Mutating a nanobody against a putative endonuclease from Alphaproteobacteria

The starting design was a 119-residue nanobody (VHH) that sat against the target, a putative endonuclease, with all three of its CDR loops.

Starting design: QVQLVESGGGMVQPGGSLRLSCAASGFTFDDYSSSWVRRAPGKGPEWVSYINSDGDLILYADSVKGRFTISRDNAKNTLYLQMNSLKPEDTALYYCARDGGFQPADGYWGQGTQVTVSS

Target: MRGGWVYIMTNRPNGTLYTGVTSNIGRRAYEHREGLVEGFTKRYGLKRLVYMEFYERITDAIQRESNMKHWPRAWKAQLIVNYNPGWVDLFETLNQ

Backbone model:
Amino acid sequence: MRGGWVYIMTNRPNGTLYTGVTSNIGRRAYEHREGLVEGFTKRYGLKRLVYMEFYERITDAIQRESNMKHWPRAWKAQLIVNYNPGWVDLFETLNQ
Amino acid sequence: QVQLVESGGGMVQPGGSLRLSCAASGFTFDDYSSSWVRRAPGKGPEWVSYINSDGDLILYADSVKGRFTISRDNAKNTLYLQMNSLKPEDTALYYCARDGGFQPADGYWGQGTQVTVSS
């Protein structure tokens, strides 16, 4: 069974947030970074990957992402701060 | 207002095909994942298929794999389900749901479209 990733994109620290789910975080983050994904992230320039969370089962990642999309912004911001206090673009860590 | 309107249901013989549509309005469709869920007579909801917001992740229930195809057209705010090789067991009221989890959490479902597979 293939795993999955829940992730958050932003344009800047404490900026606009997008929550997504994917089976391949490296490819997906690259696609967002390069503006290859039509939709919200492209419209608002959300190219910085600031949060990622792996689930062994893709269906658990889907449920987590669905739940997180209904969270208040403050809850998502706190999740990011706990995980990535500097709001650093995590894309570079994916190449290591 | 969030609205999801399903259509394309009908009566068909076993082995037949139908294409369901779900027209979305009142929200930014291409920011959300979507699911098809069905409810057979006397049963609770059963997840059928999932597609994420831009279509790069697609999943099917084992009972429909190889026979059903989910797709979306974000320019038209429309979700589709192509159903081939229909069986009597596929008889159900079919709903589209926003946020596409295996149990749609917040009641953003349409009214449903009836699919009946019978001789």

All structures and effects on binding here were computed, so they are plausible guesses rather than measurements. Numbering is sequential along each chain, not an antibody scheme, and residues are the binder's unless marked as the target's.

In CDR1, Asp30 and Asp31 formed salt bridges with target Arg43. In CDR2, Asp54 and Asp56 paired with target Arg28, while Tyr50, Leu57 and Leu59 gathered around target Ile62. In CDR3, Asp99 hydrogen-bonded to target Ser66 and His70, and Phe102 rested on target Thr59. Each trial mutated the best design so far, called the parent.

Trial 1 was Asp99Gly/Gly100Pro in CDR3. Asp99 had bonded to target Ser66 and His70, while Gly100 only grazed target Ile62. With both introduced, predicted affinity rose sharply, and the variant became the parent. Gly99 made no lasting contact, but Pro100 lay against target Ile62 and Ser66. The ring may have covered this helical surface and stiffened the loop, though neither mutation was tested alone.

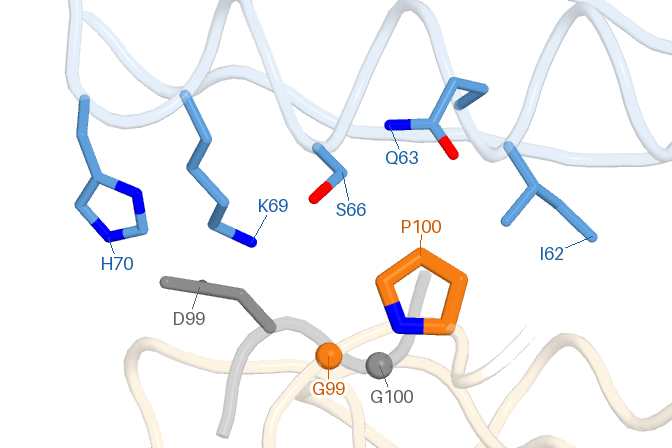
Asp99Gly/Gly100Pro near target Ile62, Ser66 and His70, with old side chains gray, new ones orange and target residues blue. In every panel, a dashed line is a polar contact in that particular model; the text goes by what most predictions agree on, which may be fewer bonds.

Trial 2 was Leu59Ile/Pro100Ala. Leu59 had touched target Ile58 and Ile62, and Pro100 target Ile62 and Ser66. The predicted binding call was a loss. Ile59 kept only target Ile62, which Ala100 scarcely reached. Thinner nonpolar contact probably outweighed a salt bridge regained between Asp31 and target Arg43.

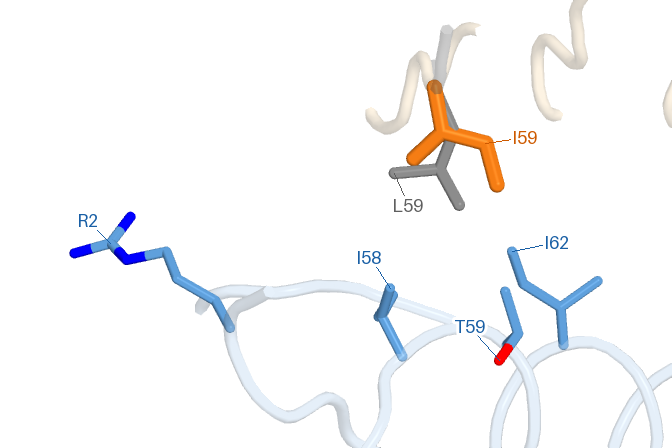
Leu59Ile beside target Ile58, Thr59 and Ile62.

Trial 3 was Asp56Ser/Pro100Asn. Asp56 had paired with target Arg27 and Arg28, and Pro100 had covered target Ile62 and Ser66. The variant was predicted to be a far worse binder than the parent. It could not be placed reliably on the target, so no contacts explained the result. Losing the charge, the ring or both may have been responsible.

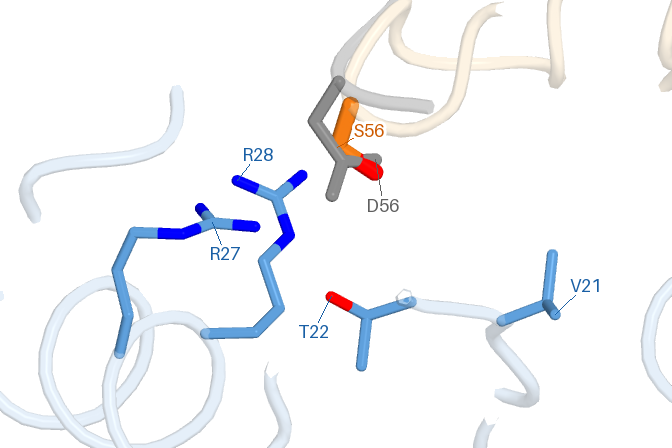
Asp56Ser, laid onto the parent's pose, near target Arg27 and Arg28.

Trial 4 was Tyr50Val/Leu59Glu/Phe102Trp. All three old residues had touched target Ile62, with Leu59 also on target Ile58 and Phe102 on target Thr59. As a result of the mutations, much predicted affinity was lost. The binder shifted, and Glu59 paired with target Arg2. Val50 still met target Ile62, but Glu59, Pro100 and Trp102 did not, suggesting that the new salt bridge could not replace a nonpolar cluster.

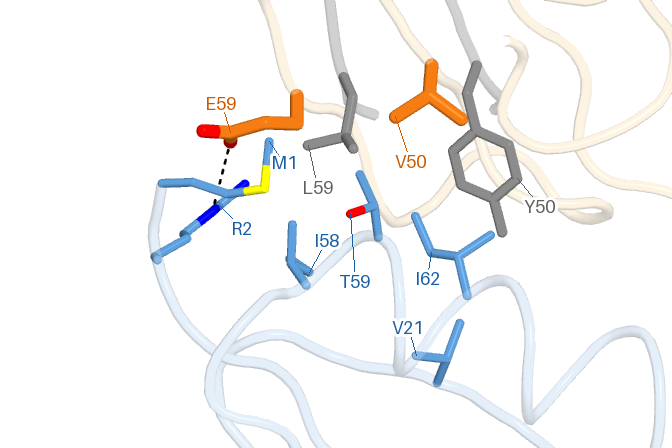
Leu59Glu and Tyr50Val near target Arg2, Ile58 and Ile62.

Trial 5 was Leu57Ile/Ile58Lys/Pro104Leu. Leu57 had contacted target Val21, Ile58 and Ile62, the binder's Ile58 had brushed target Arg2, and Pro104 had no regular partner. With these introduced, modelled affinity fell. Ile57 traded target Ile62 for Thr22, Leu59 left target Ile58, and Asp30 reached target Gly39. Neither Lys58 nor Leu104 engaged the target, and the contacts gave no clear cause.

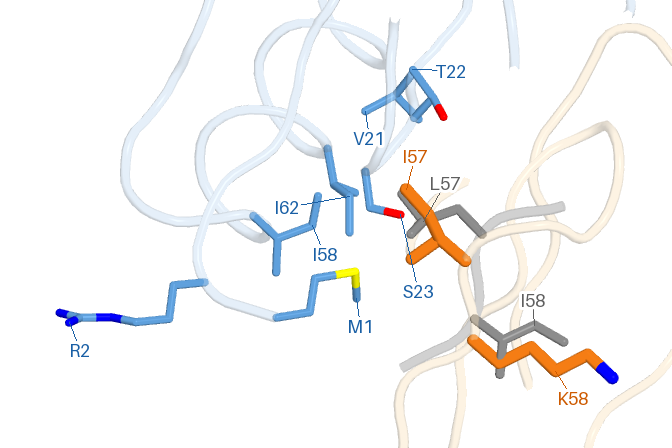
Leu57Ile/Ile58Lys near target Arg2, Val21, Thr22 and Ile58.

Trial 6 was Asp31Tyr/Leu57Ile/Ile58Glu. In this parent Asp31 only skimmed target Lys69, while Leu57 and Ile58 sat as before. The computed call was a gain, and the variant became the parent. Tyr31 nestled against target Tyr18, Phe40 and Lys69, its backbone bonding to that lysine, and Thr28 and Asp30 gained contacts with target Phe40. Ile57 behaved as in trial 5, and Glu58 found no partner. Aromatic packing at position 31 was the likeliest explanation, although it was not isolated.

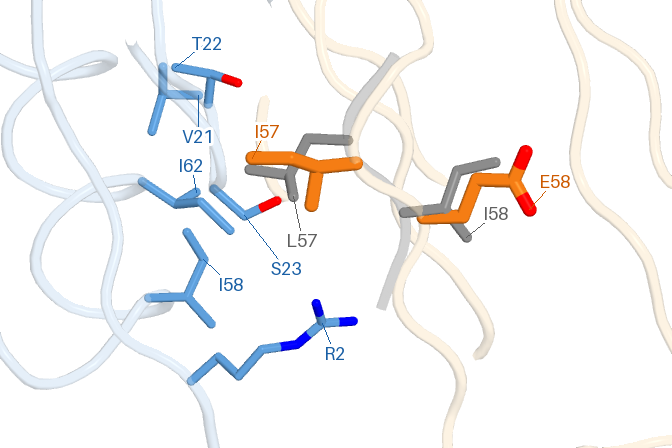
Leu57Ile/Ile58Glu near target Arg2, Val21, Thr22 and Ile58.

Trial 7 was Thr28Phe/Pro100Thr. Thr28 had leaned on target Phe40, and Pro100 on target Ile62 and Ser66. The variant was a worse predicted binder than the parent. Phe28 gained no new partner, Thr100 made only glancing contact, and Phe102 left target Thr59. As with alanine, a poorer fit than proline's may have contributed.

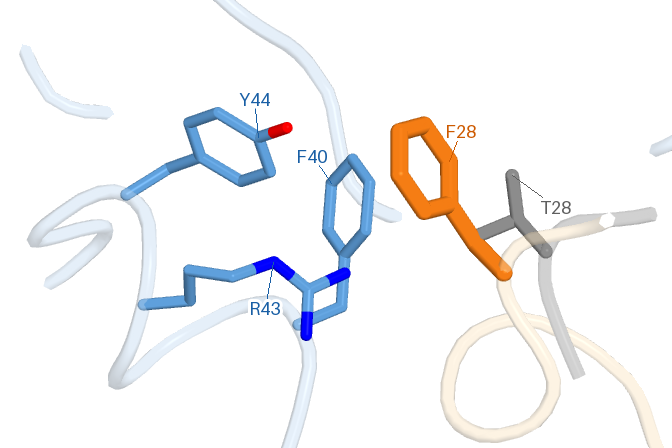
Thr28Phe beside target Phe40, Arg43 and Tyr44.

Trial 8 was Asp30Ile/Ser53Leu. Asp30 had paired with target Arg43 and bonded to the backbone of target Phe40, while Ser53 had bonded to target Tyr18. As a result of the pair, a great deal of expected affinity was lost. Both new side chains still touched the target, but neither could form those polar bonds, a likely cause. Asp54 also lost its hydrogen bond to target His32.

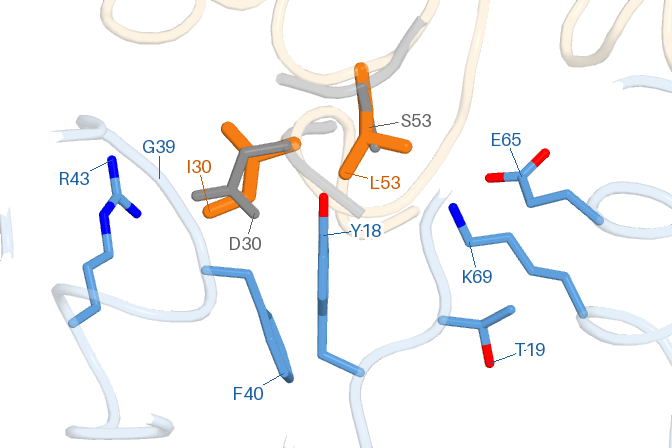
Asp30Ile/Ser53Leu near target Tyr18, Phe40 and Arg43.

Trial 9 was Tyr31Phe/Tyr32Leu/Asp54Gly. Tyr31 had lain against target Tyr18, Phe40 and Lys69, and Tyr32 had grazed that lysine. Asp54 had hydrogen-bonded to target Tyr7 and His32 and touched target Arg28 and Val37. With all three introduced, predicted affinity fell steeply. Phe31 and Leu32 kept the old contacts, but Gly54 offered only a backbone bond to target Arg28, and Thr28 left target Phe40. The missing carboxylate was a plausible cause.

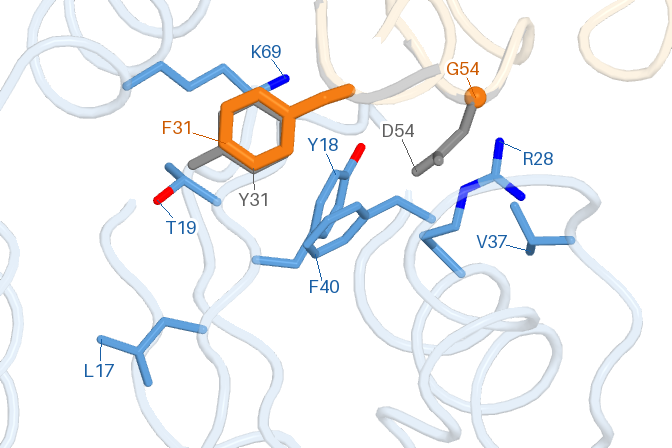
Tyr31Phe and Asp54Gly near target Tyr18, Arg28, Val37 and Phe40.

Trial 10 was Tyr31Phe/Tyr50Phe, removing hydroxyls from the rings against target Phe40 and Ile62, respectively. The predicted call was a large loss. Both rings kept their partners, though Asp54 lost its bond to target His32. The contacts explained little, but one or both hydroxyls apparently mattered.

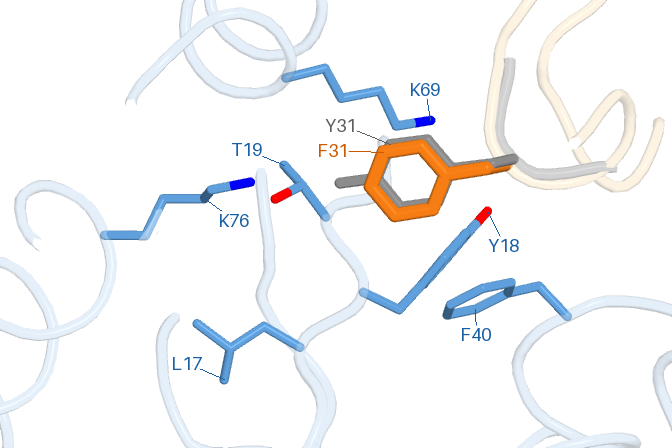
Tyr31Phe among target Tyr18, Phe40 and Lys69.

Trial 11 was Tyr31Asp/Asp56Glu. Tyr31 had met target Tyr18, Phe40 and Lys69, and Asp56 had bonded to target Thr22 and paired with target Arg28. The variant was modelled as a worse binder than the parent. Asp31 paired with target Arg43, but CDR1 loosened around target Phe40. Glu56 bonded to target Thr22 and Ser23 and gave up its salt bridge. Either change could have accounted for the decline.

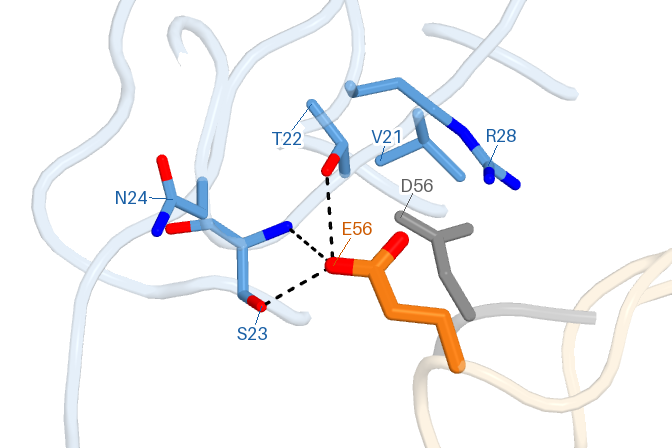
Asp56Glu beside target Thr22, Ser23 and Arg28.

Trial 12 was Thr28Asp/Gly101Thr. Thr28 had touched target Phe40, and Gly101 had no consistent contact. As a result of the pair, predicted affinity was gained, and the variant became the parent. Asp28 stayed on target Phe40 and added a salt bridge to target Arg43. Thr101 did not engage the target, and Phe102 left target Thr59. The added charge pair probably helped, though Thr101 could have influenced loop shape.

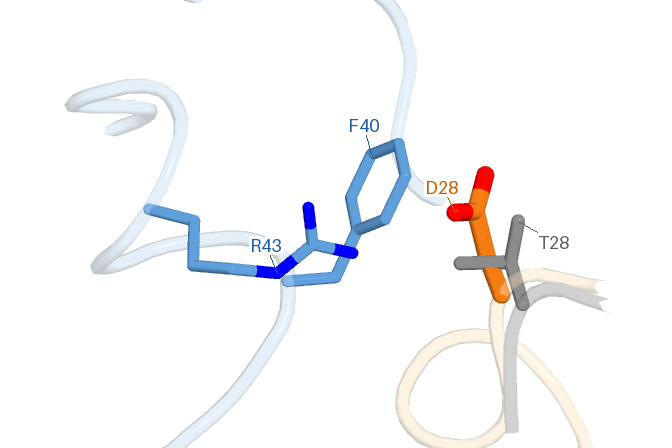
Thr28Asp beside target Phe40 and Arg43.

Trial 13 was Tyr31Trp/Leu59Ile/Gln103Ser. Tyr31 had sat among target Tyr18, Phe40 and Lys69, Leu59 had brushed target Thr59 and Ile62, and Gln103 had grazed target Gln63. With these introduced, computed affinity fell sharply. Trp31 additionally reached target Leu17, and Ile59 met target Ile62, but Asp28 left target Phe40 and Asp54 lost its salt bridge to target Arg28. The larger ring may have displaced its neighbors.

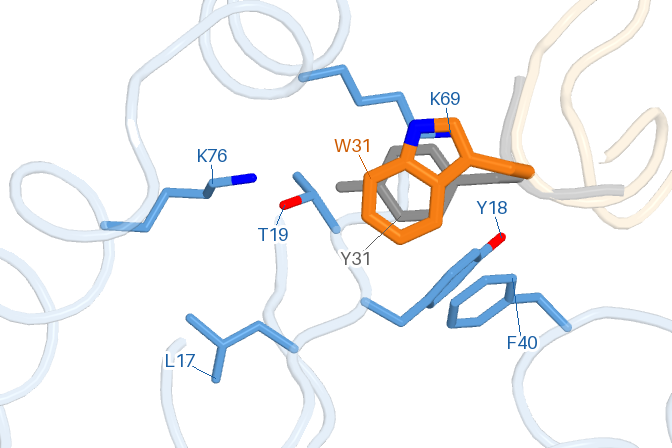
Tyr31Trp among target Leu17, Tyr18, Phe40 and Lys69.

Trial 14 was Asp30Gly/Tyr50Phe/Ile57Asn. Asp30 had engaged target Gly39, Phe40 and Arg43, Tyr50 target Ile62, and Ile57 target Val21, Thr22 and Ile58. The modelled call was a large loss. The binder adopted a different pose, with Gly30 disengaged, Phe50 on target Val21 and Ile62, and Asn57 bonded to target Val21 and Arg28. Removing a charged anchor and a nonpolar contact together may have undone the original fit.

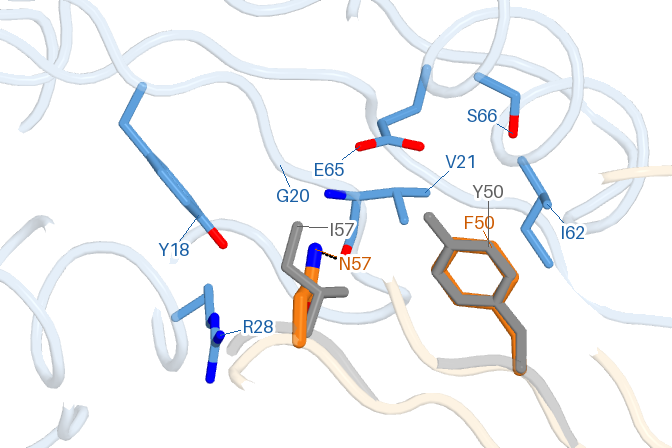
Ile57Asn and Tyr50Phe, with the parent laid onto the new pose, near target Val21, Arg28 and Ile62.

Trial 15 was Ile57Trp/Asp106Gln. Ile57 had rested on target Val21, Thr22 and Ile58, and Asp106 in CDR3 had hydrogen-bonded to target His70. The variant was expected to bind far worse than the parent. Trp57 kept those partners and added target Gly4 and Ser23, while Gln106 lost the histidine. The broken bond or crowding by tryptophan may have outweighed the wider contact.

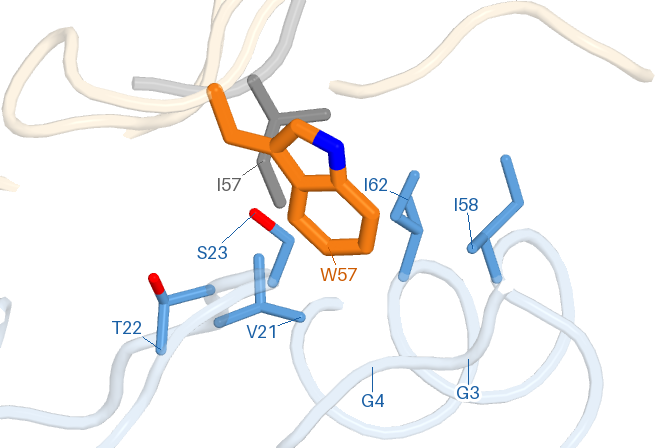
Ile57Trp near target Gly4, Val21, Thr22, Ser23 and Ile58.

Trial 16 was Asp30Tyr/Tyr31Ile/Asp54Glu. Asp30 had paired with target Arg43, Tyr31 had covered target Tyr18, Phe40 and Lys69, and Asp54 had bonded to target Tyr7, Tyr18, Arg28 and His32. As a result of the three, much predicted affinity was lost. Neither Tyr30 nor Asp28 paired with target Arg43, and Ile31 missed target Tyr18. Glu54 lost the bond to target His32 and the salt bridge to target Arg28, suggesting that length mattered there as well as charge.

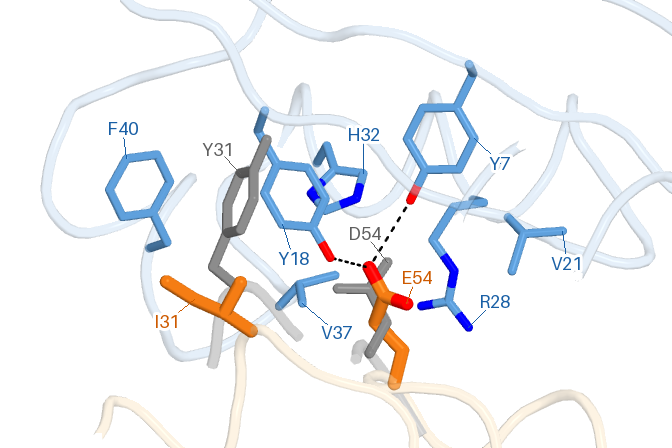
Asp54Glu and Tyr31Ile near target Tyr7, Tyr18, Arg28, His32 and Phe40.

Trial 17 was Asp30Thr/Asn52Phe. Asp30 had held target Gly39, Phe40 and Arg43, and Asn52 had bonded to the backbone of target Val21. With both introduced, predicted affinity fell greatly. Phe52 pressed against target Gly20, Val21 and Glu65 in a shifted pose. Thr30 disengaged, Asp28 lost its partners and Tyr31 left target Tyr18. Added bulk, the missing charge or both may have unseated CDR1.

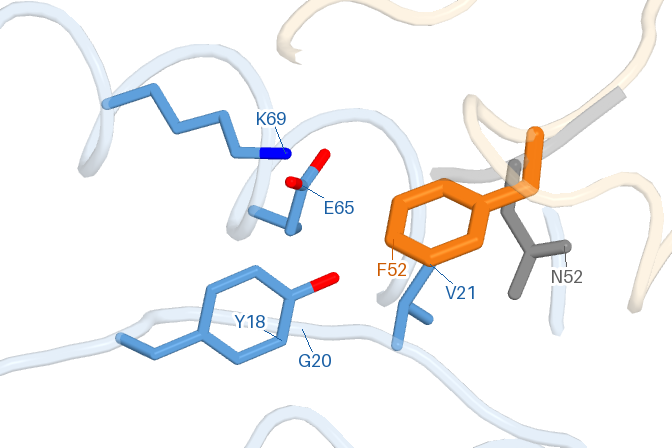
Asn52Phe near target Gly20, Val21 and Glu65.

Trial 18 was Tyr31His/Asp56Glu. Tyr31 had touched target Tyr18, Phe40 and Lys69, and Asp56 target Thr22 and Arg28. The predicted call was a large loss. Glu56 kept its salt bridge this time and reached target Ser23. However, His31 retained only a backbone bond to target Lys69, Ser53 lost its bond to that lysine, and Asp28 left target Phe40 and Arg43. The smaller, more polar ring may have supported CDR1 less well, though Glu56 could have contributed.

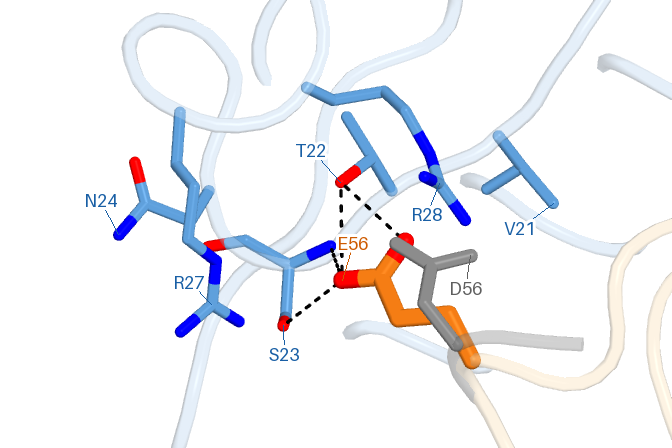
Asp56Glu near target Thr22, Ser23, Arg27 and Arg28.

The best design overall came from trial 12. It carried Thr28Asp/Asp31Tyr/Leu57Ile/Ile58Glu/Asp99Gly/Gly100Pro/Gly101Thr, had a confidently modelled interface, and was predicted to bind far better than the start.

Final design: QVQLVESGGGMVQPGGSLRLSCAASGFDFDYYSSSWVRRAPGKGPEWVSYINSDGDIELYADSVKGRFTISRDNAKNTLYLQMNSLKPEDTALYYCARGPTFQPADGYWGQGTQVTVSS

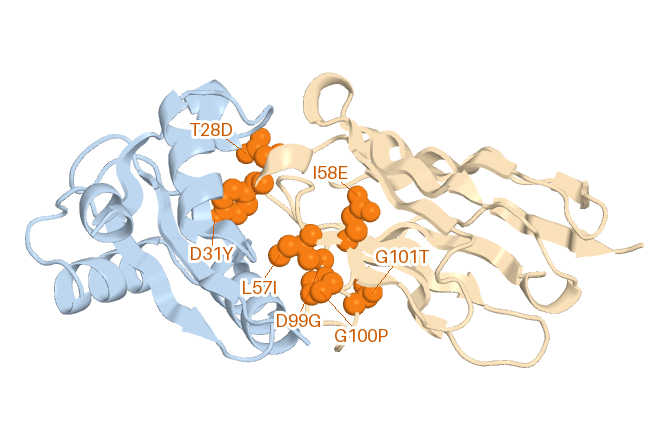
The final complex, with the target pale blue, the binder pale orange and side chains that differ from the start as orange spheres.

Against this target, the predictions favored short acidic side chains facing its arginines: Asp28 and Asp30 at target Arg43, and Asp54 and Asp56 at target Arg28. They favored tyrosine at position 31, against target Tyr18, Phe40 and Lys69, and small hydrogen-bonding residues at 52 and 53. Tyr50, Pro100 and Phe102 supplied nonpolar packing around target Ile62, Ile57 covered target Val21 and Ile58, and Asp106 bonded to target His70.

The predictions disfavored variants that removed the charge at 30, 54, 56 or 106, lengthened the acids at 54 or 56, added bulk at 52, 53 or 57, or replaced Tyr31, Tyr50, Leu59 or Pro100, even with similar residues. Because mutations always came in groups, these preferences for individual positions remain inferences.